# Designing a minibinder for a Coemansia glutathione transferase

The target is a glutathione transferase from Coemansia: MSSKPSYVFRYFNLIGRAETCRLLLAAGNANWVEEHPEWPQDKEQQPFGRLPVLIEKSSDGSELVLSESFTIERYLGRIFDLLPTDPKASALQEQMADRQADIIDACAALPKFSLEKDKEMSKAGIEDLFTRVVKSHMEILSANSCKTHLFGDKLSFADITLYAFYKIMGMYMECYWKGISAITKAKVTPEILALLASIEAEPLLESHLSKCESLVTQLSN

The starting binder is: SLFYEVLSSFPLASLIEMTELAINEVKVDYPDQDPIAKEVLDALEKLEEALKKALKAGKNSKDVEKYIKAIGLTEDAFELIKETFEKVLDAVF

Modelled complex:
Amino acid sequence: MSSKPSYVFRYFNLIGRAETCRLLLAAGNANWVEEHPEWPQDKEQQPFGRLPVLIEKSSDGSELVLSESFTIERYLGRIFDLLPTDPKASALQEQMADRQADIIDACAALPKFSLEKDKEMSKAGIEDLFTRVVKSHMEILSANSCKTHLFGDKLSFADITLYAFYKIMGMYMECYWKGISAITKAKVTPEILALLASIEAEPLLESHLSKCESLVTQLSN
Amino acid sequence: SLFYEVLSSFPLASLIEMTELAINEVKVDYPDQDPIAKEVLDALEKLEEALKKALKAGKNSKDVEKYIKAIGLTEDAFELIKETFEKVLDAVF
Repeated sequence: MSSKPSYVFRYFNLIGRAETCRLLLAAGNANWVEEHPEWPQDKEQQPFGRLPVLIEKSSDGSELVLSESFTIERYLGRIFDLLPTDPKASALQEQMADRQADIIDACAALPKFSLEKDKEMSKAGIEDLFTRVVKSHMEILSANSCKTHLFGDKLSFADITLYAFYKIMGMYMECYWKGISAITKAKVTPEILALLASIEAEPLLESHLSKCESLVTQLSN
Repeated sequence: SLFYEVLSSFPLASLIEMTELAINEVKVDYPDQDPIAKEVLDALEKLEEALKKALKAGKNSKDVEKYIKAIGLTEDAFELIKETFEKVLDAVF
């Protein structure tokens, strides 16, 4: 109906921290456009001087302006019915997203260590957490009879955050940790590759994801 | 070097956008007359042109080291380019 909100999503014209937000907008079949502000020229015009920013324009003329990628993700997950309404089910998906984000944040912080021994200790901790996250993905898949999606037979918030996680770790974190793409490829199981392929085949996501190299192809090589 | 390995890990389209962000960062951070900033801006524009040609040709980012070395940067300019890309990466992640 013509009463659906429209969205403006502000980010850089690249795959980065906000890729999850793009996938959520696509999965929600949202009416959205991207804006790519001049950066850093337009930095002071943003609510907290950072991207991403989401602007929701409702049919009654009201606007909601959100920043903080993790807040935007949860908001989109709820309004598009990708996050379950049951608190326990929602918490299980959100804890996975938080653990995945912890790994990404810890990788991005690696260049800030002045001592190599501290950097190596942090890398060891990240790798241990990554192994535990992959094990959790496998356990969740094992518990469900339908394995096209992480928590069953339909696309959910957890699938979207899982896809973005493997994409970032497998294709984009090398700049912070040389070799992390190879580590990611080594940890990915055939079951996880099949899950990623199912996510890539989602009709609402396929148009957005086909714009760049397939993650399944990259991780299979 | 580590810097080149980092840049070569990105898809060309992303690296082109990161180069645009780097150009803008230098323009904001430095006076128009700064000689090192002028050298860096010229180099980044040449790099962006090379990357766009590579994208049009269906190539990847593996040749980024070759493109940067062909420019013939002074040591001070090369260090500013590295610093600038670090700022861009921090803004993205």

All structures and binding effects described here are computed predictions, not laboratory measurements.

## Mutant 1

Problem: Binder F10 rests on target C175, V28 on target P40 and Q41, and L89 on target C175 and Y176. How does F10L/V28Y/L89H change binding?

Solution: It leaves predicted binding about as is, so the starting binder remains the working design. L10 and Y28 keep the same partners, while H89 hydrogen-bonds to Y176 but leaves C175. Gains and losses may cancel.

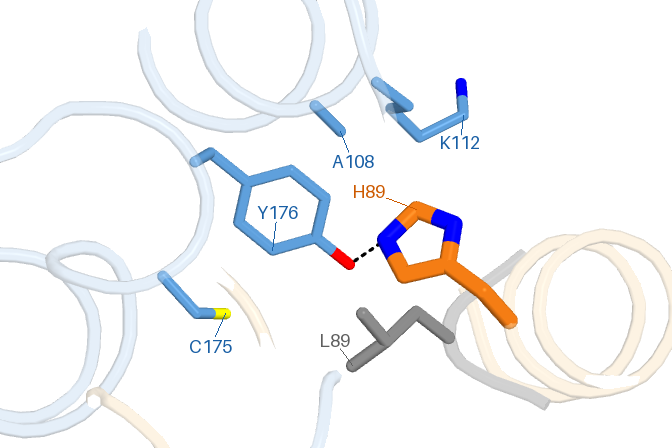
L89H near target C175 and Y176, with the old side chain gray, the new one orange and target residues blue. These views use one predicted model apiece and draw its polar contacts as dashes; the discussion ignores those that don't recur across predictions.

## Mutant 2

Problem: Binder V92 touches target L14 and makes a backbone hydrogen bond to target Y11. Which way does V92S shift affinity?

Solution: Downward; affinity is predicted to drop, and the mutant has no reliable placement. Serine keeps the backbone groups, so the likely loss is valine's nonpolar contact with L14.

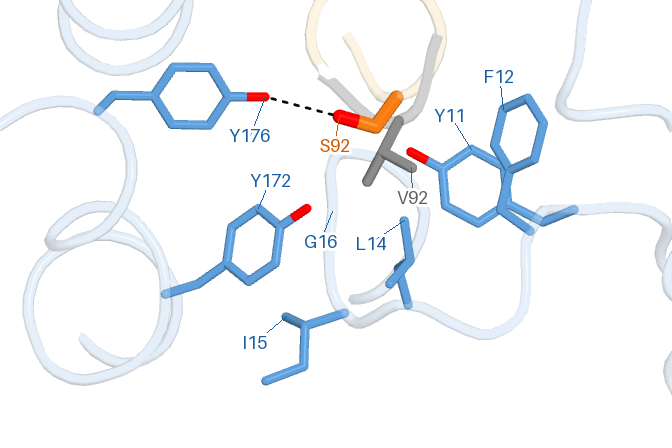
V92S among target Y11, F12 and L14.

## Mutant 3

Problem: Binder V28 lies against target P40 and Q41. Does binding rise after V28Y alone?

Solution: Yes, predicted binding rises, and Y28 enters the working design. Its partners are unchanged, but a broad ring probably covers the proline better than valine does. This suggests that the other replacements in mutant 1 offset its benefit.

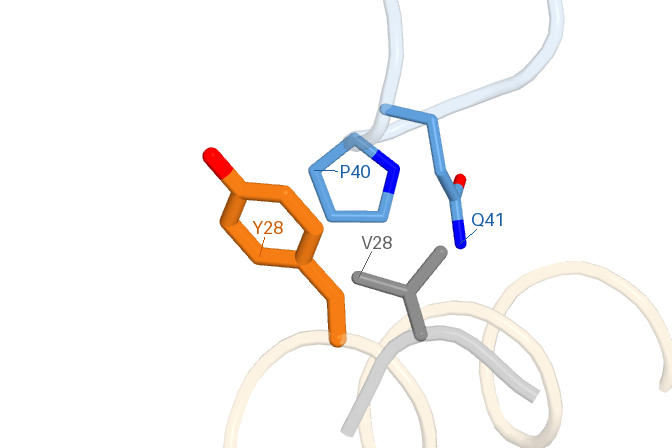
V28Y beside target P40 and Q41.

## Mutant 4

Problem: Binder N24 and D90 form backbone hydrogen bonds to target Q41 and R50, respectively, and Y28 covers target P40 and Q41. What does N24R/Y28L/D90Y do to binding?

Solution: It severely erodes predicted binding, leaving no trustworthy pose. Losing the ring at 28 or the negative charge near R50 could contribute, but the three effects cannot be separated.

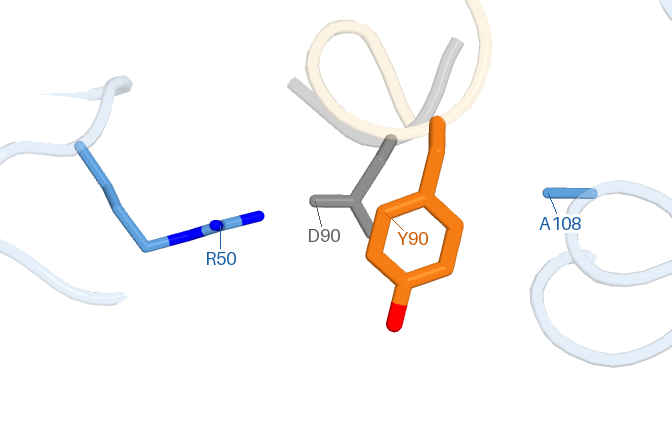
D90Y near target R50 and A108.

## Mutant 5

Problem: Binder L7 has no steady partner, and L21 touches target F12. Binder F93 meets target G16 and I168, with a backbone hydrogen bond to R17. Where does L7R/L21E/F93M move affinity?

Solution: Sharply downward in the prediction, with no dependable binding geometry. Putting a charge against F12 and removing the terminal aromatic ring are both plausible causes.

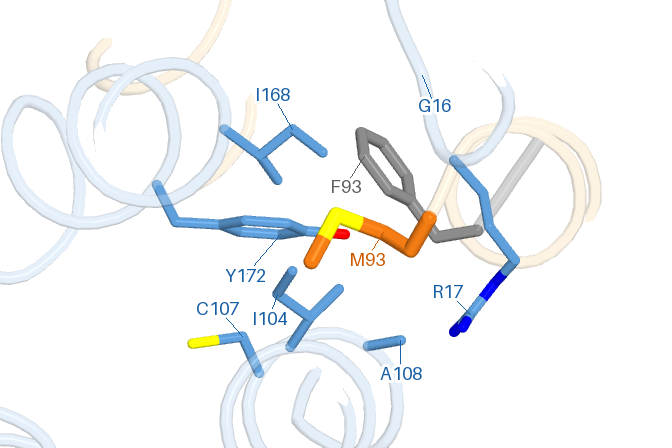
F93M overlaid on the working design's pose, near target G16, R17 and I168.

## Mutant 6

Problem: In the working design, binder S9 touches target E174 and C175, E17 touches target N13 and L14, and L89 touches target F113. Does S9A/E17G/L89H raise binding?

Solution: No, predicted binding falls. A9 keeps its partners and H89 hydrogen-bonds to target Y176, but G17 only grazes N13 and L14. Glycine removes contact surface and tends to loosen helices, making it a reasonable, though unisolated, suspect.

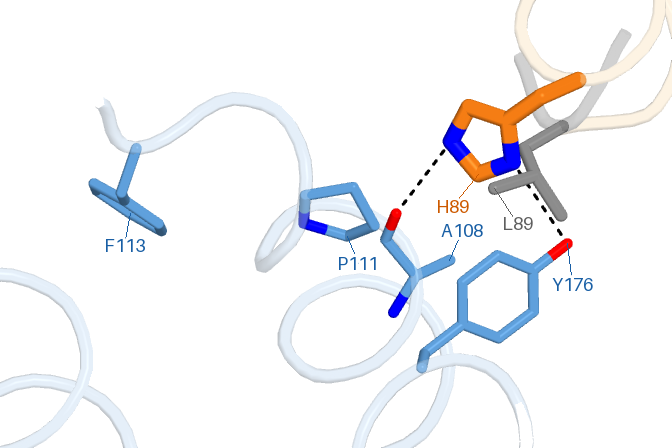
L89H near target F113 and Y176.

## Mutant 7

Problem: Binder F3 and E86 lie against target F113, which binder K82 just brushes. How does F3R/K82P/E86K affect binding?

Solution: It greatly weakens predicted binding, and the complex cannot be placed with confidence. Proline may disrupt the binder's fourth helix, while the new positive charges may sit poorly near F113 and neighboring target K112.

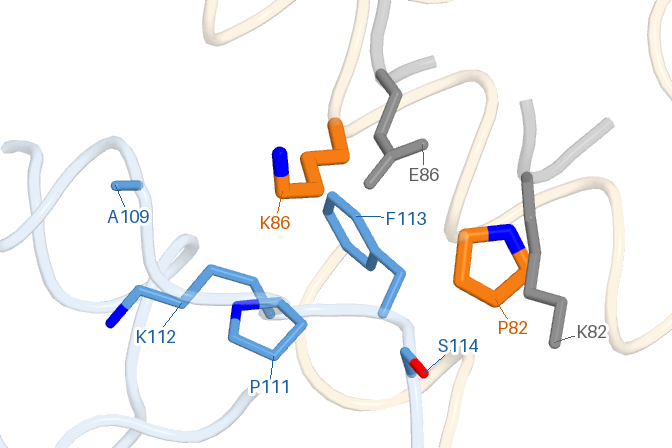
E86K and K82P near target P111, K112 and F113.

## Mutant 8

Problem: Binder L21 meets target F12, K82 skims target F113, and D90 makes a backbone hydrogen bond to target R50. In which direction does L21F/K82R/D90G shift affinity?

Solution: Steeply downward, the prediction indicates, with no convincing pose. A larger ring may crowd F12, or glycine may loosen the binder's last helix. Neither explanation is tested alone.

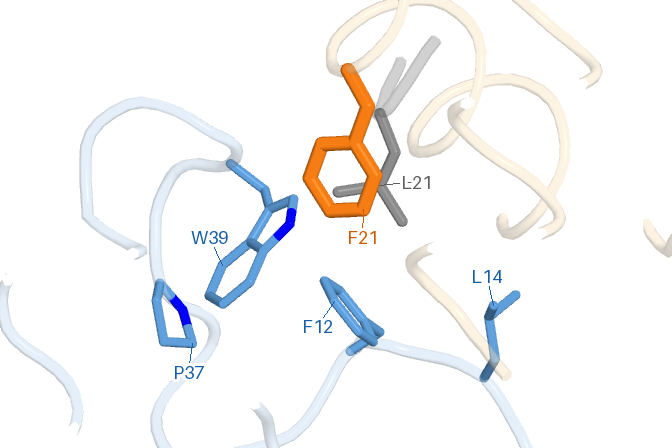
L21F near target F12, L14 and W39.

## Mutant 9

Problem: Binder E5 now makes only glancing contact with target C175 and Y176. Does binding rise after E5Q?

Solution: No, predicted binding stays about flat, and E5 is kept. Q5 lightly touches target C175 and K178. With so little contact either way, the charge here seems to matter little in this pose.

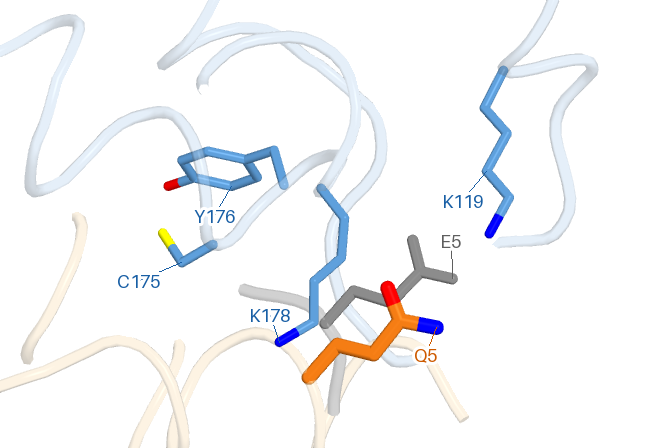
E5Q near target C175, Y176 and K178.

## Mutant 10

Problem: Binder V6 sits against target F113, C175 and Y176. How does V6S change binding?

Solution: It leaves predicted binding roughly as is, and V6 stays. S6 only grazes C175, and binder F3 and L89 lose target F113. The contacts do not explain why this costs so little.

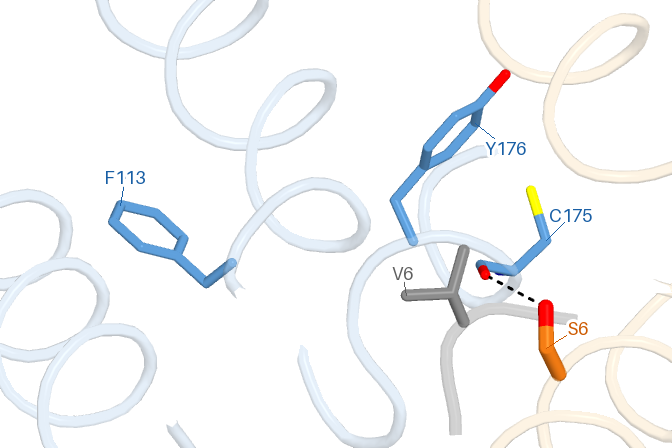
V6S near target F113, C175 and Y176.

## Mutant 11

Problem: Binder V6 touches target F113, C175 and Y176, S14 skims target L14, and E25 rests on target P40. Which way does V6R/S14T/E25Q move affinity?

Solution: Upward; affinity is predicted to rise, and all three replacements join the working design. R6 reaches target P111 and hydrogen-bonds to the backbone of C175, while T14 and Q25 keep the old contacts. Binder S9 also bonds to that backbone, and E5 forms a salt bridge with target K178. These polar links may explain the gain, though no single replacement can be credited.

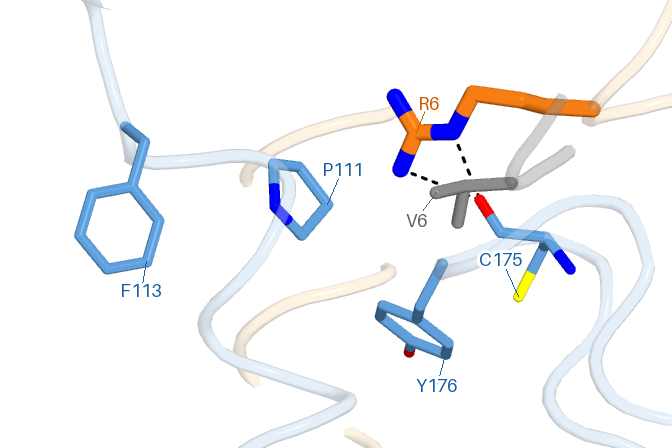
V6R near target P111, C175 and Y176.

## Mutant 12

Problem: Binder R6 touches target P111 and bonds to the backbone of target C175, Q25 meets target P40, and I81 has no steady partner. Does R6V/Q25R/I81L increase binding?

Solution: No, predicted binding falls. V6 returns to target F113 and C175, R25 stays on P40, and L81 remains off the target. Binder positions 6 and 9 both lose their hydrogen bonds to C175, which may contribute.

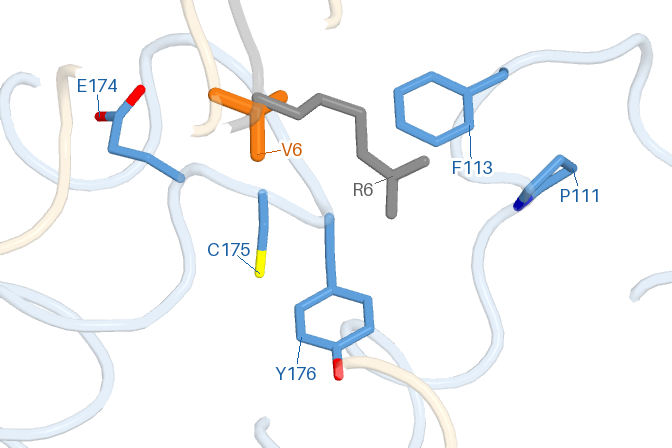
R6V near target P111, F113 and C175.

## Mutant 13

Problem: Binder V64, in the third helix, has no lasting contact with the target. What does V64I do to binding?

Solution: It leaves predicted binding essentially as is, and V64 is retained. I64 also stays off the target. Binder S9 loses its hydrogen bond to target C175, suggesting that this bond alone matters little.

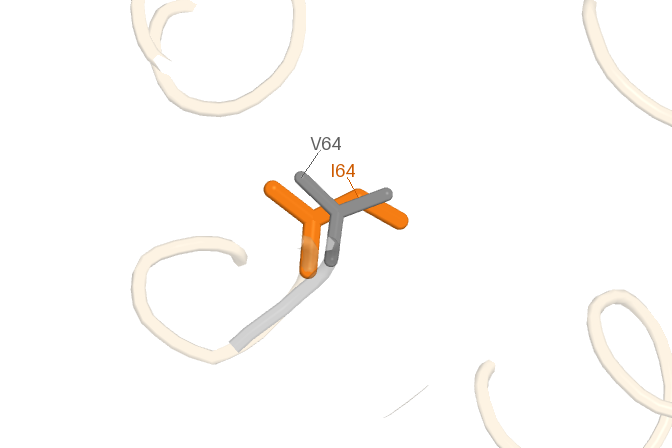
V64I, with no target residue close enough to be drawn.

## Mutant 14

Problem: Binder L21 lies against target F12. Where does L21E alone move affinity?

Solution: Far downward in the prediction, with no reliable pose. A carboxylate probably pays heavily for giving up water beside a nonpolar ring. This replacement could by itself account for mutant 5, so that result says little about L7R or F93M.

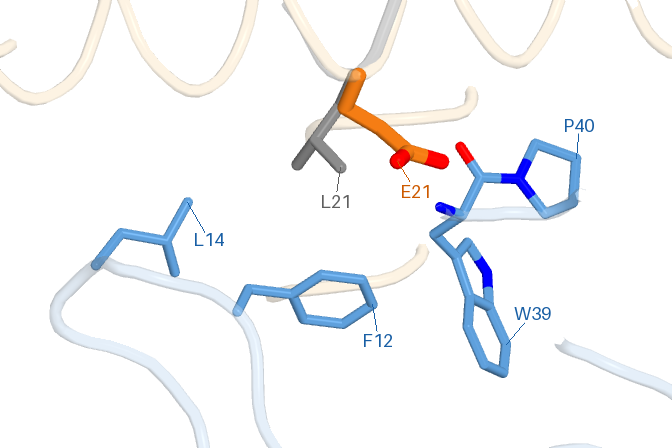
L21E overlaid on the working design's pose, near target F12, L14 and W39.

## Mutant 15

Problem: Binder S9 touches target E174 and bonds to the backbone of target C175, P11 meets target Y172, and Q25 meets target P40. Does binding rise after S9A/P11A/Q25L?

Solution: Yes, predicted binding rises greatly, and this mutant becomes the working design. The pose shifts: A9 brushes target V216, A11 rests on target M171, and L25 stays on P40. Binder F3 gains target Y166, K167 and L196, while R6 and E5 give up their links to C175 and K178. Replacing proline may let the first helix form more regularly and lie along a new surface, and leucine suits the nonpolar P40. The individual contributions remain unknown.

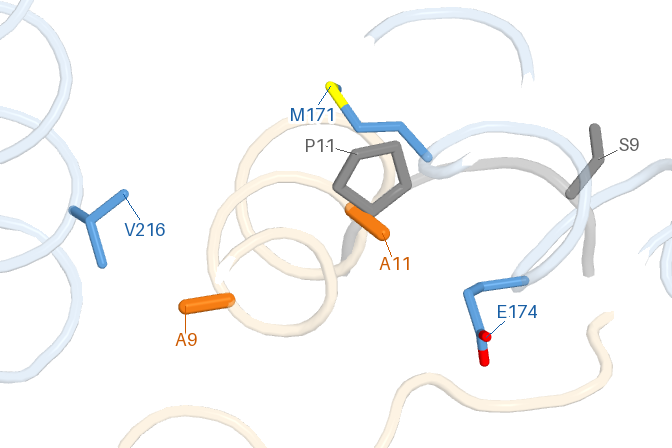
S9A and P11A near target M171, E174 and V216, with the old binder overlaid on the new pose.

## Mutant 16

Problem: Binder S1 touches target L193, A11 touches target M171, and E17 touches target L14. How does S1V/A11Y/E17W change binding?

Solution: It erodes predicted binding and is not kept. V1 leaves the target, Y11 adds target E174 and C175, and W17 adds target N13 and L219. However, binder E65 and I68 lose their links to target F113. The bulky rings may gain local contact at the expense of the overall fit.

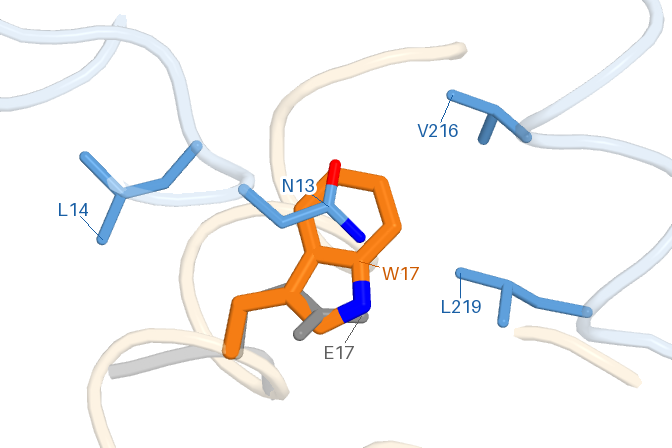
E17W near target N13, L14 and L219.

## Mutant 17

Problem: Binder L15 lies on target C175 and Y176, K82 on target F113, and A91 on target F12. Which way does L15I/K82F/A91R shift affinity?

Solution: Downward; affinity is predicted to drop. All three positions keep their partners, but R91 brings a positive charge close to target K43 and R50. Repulsion is a plausible cause, though it is not isolated. Binder V92 also loses target F12, and E65 loses its hydrogen bond to F113.

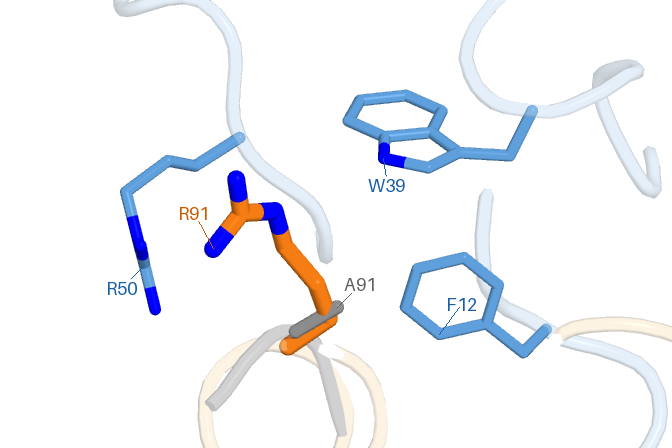
A91R near target F12, W39 and R50.

## What this target wants from a binder

The best design is mutant 15, which carries V6R/S9A/P11A/S14T/E25L/V28Y relative to the start and is predicted to bind far better, with a confidently modelled interface.

Its sequence is: SLFYERLSAFALATLIEMTELAINLVKYDYPDQDPIAKEVLDALEKLEEALKKALKAGKNSKDVEKYIKAIGLTEDAFELIKETFEKVLDAVF

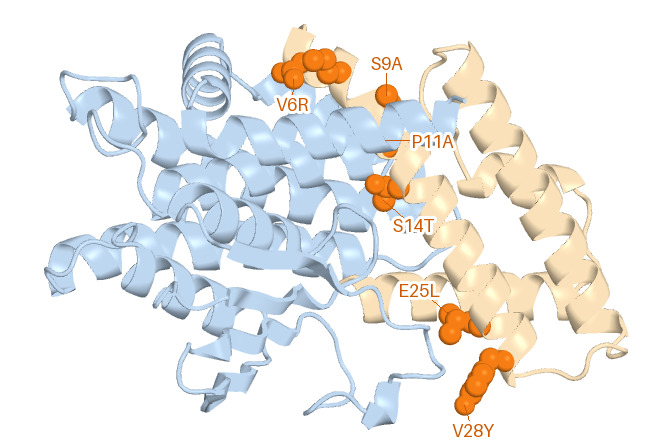
The whole final complex, with the target pale blue, the binder pale orange and side chains that differ from the start as orange spheres.

The predictions favor a largely nonpolar face on the binder's first helix. Single replacements support leucine over glutamate at 21, against target F12, and tyrosine over valine at 28, over target P40 and Q41. In the final pose, binder F3, Y4, L7 and F10 cover the target helix bearing K167, G170 and M171, while L15 and M18 meet target Y176 and L25 meets P40. Alanines at 9 and 11 accompany this pose, and binder R6 pairs with target E200, though these roles are not tested singly.

The binder's C-terminus provides a second anchor. The predictions favor nonpolar valine over serine at 92, beside target L14. Binder F93 nestles among target I104, A108, I168, Y172 and W177, with backbone hydrogen bonds from this end to target Y11 and R17, and binder D90 forms a salt bridge with target R50. Between the anchors, binder I68, F78 and K82 surround target F113.

The predictions argue most clearly against a negative charge at binder position 21 and a small polar side chain at 92. More tentatively, since these come from combined replacements, they disfavor glycine or proline within the helices, bulky rings at 11 and 17, and removing the acid at 90 or adding a positive charge at 91 near target R50.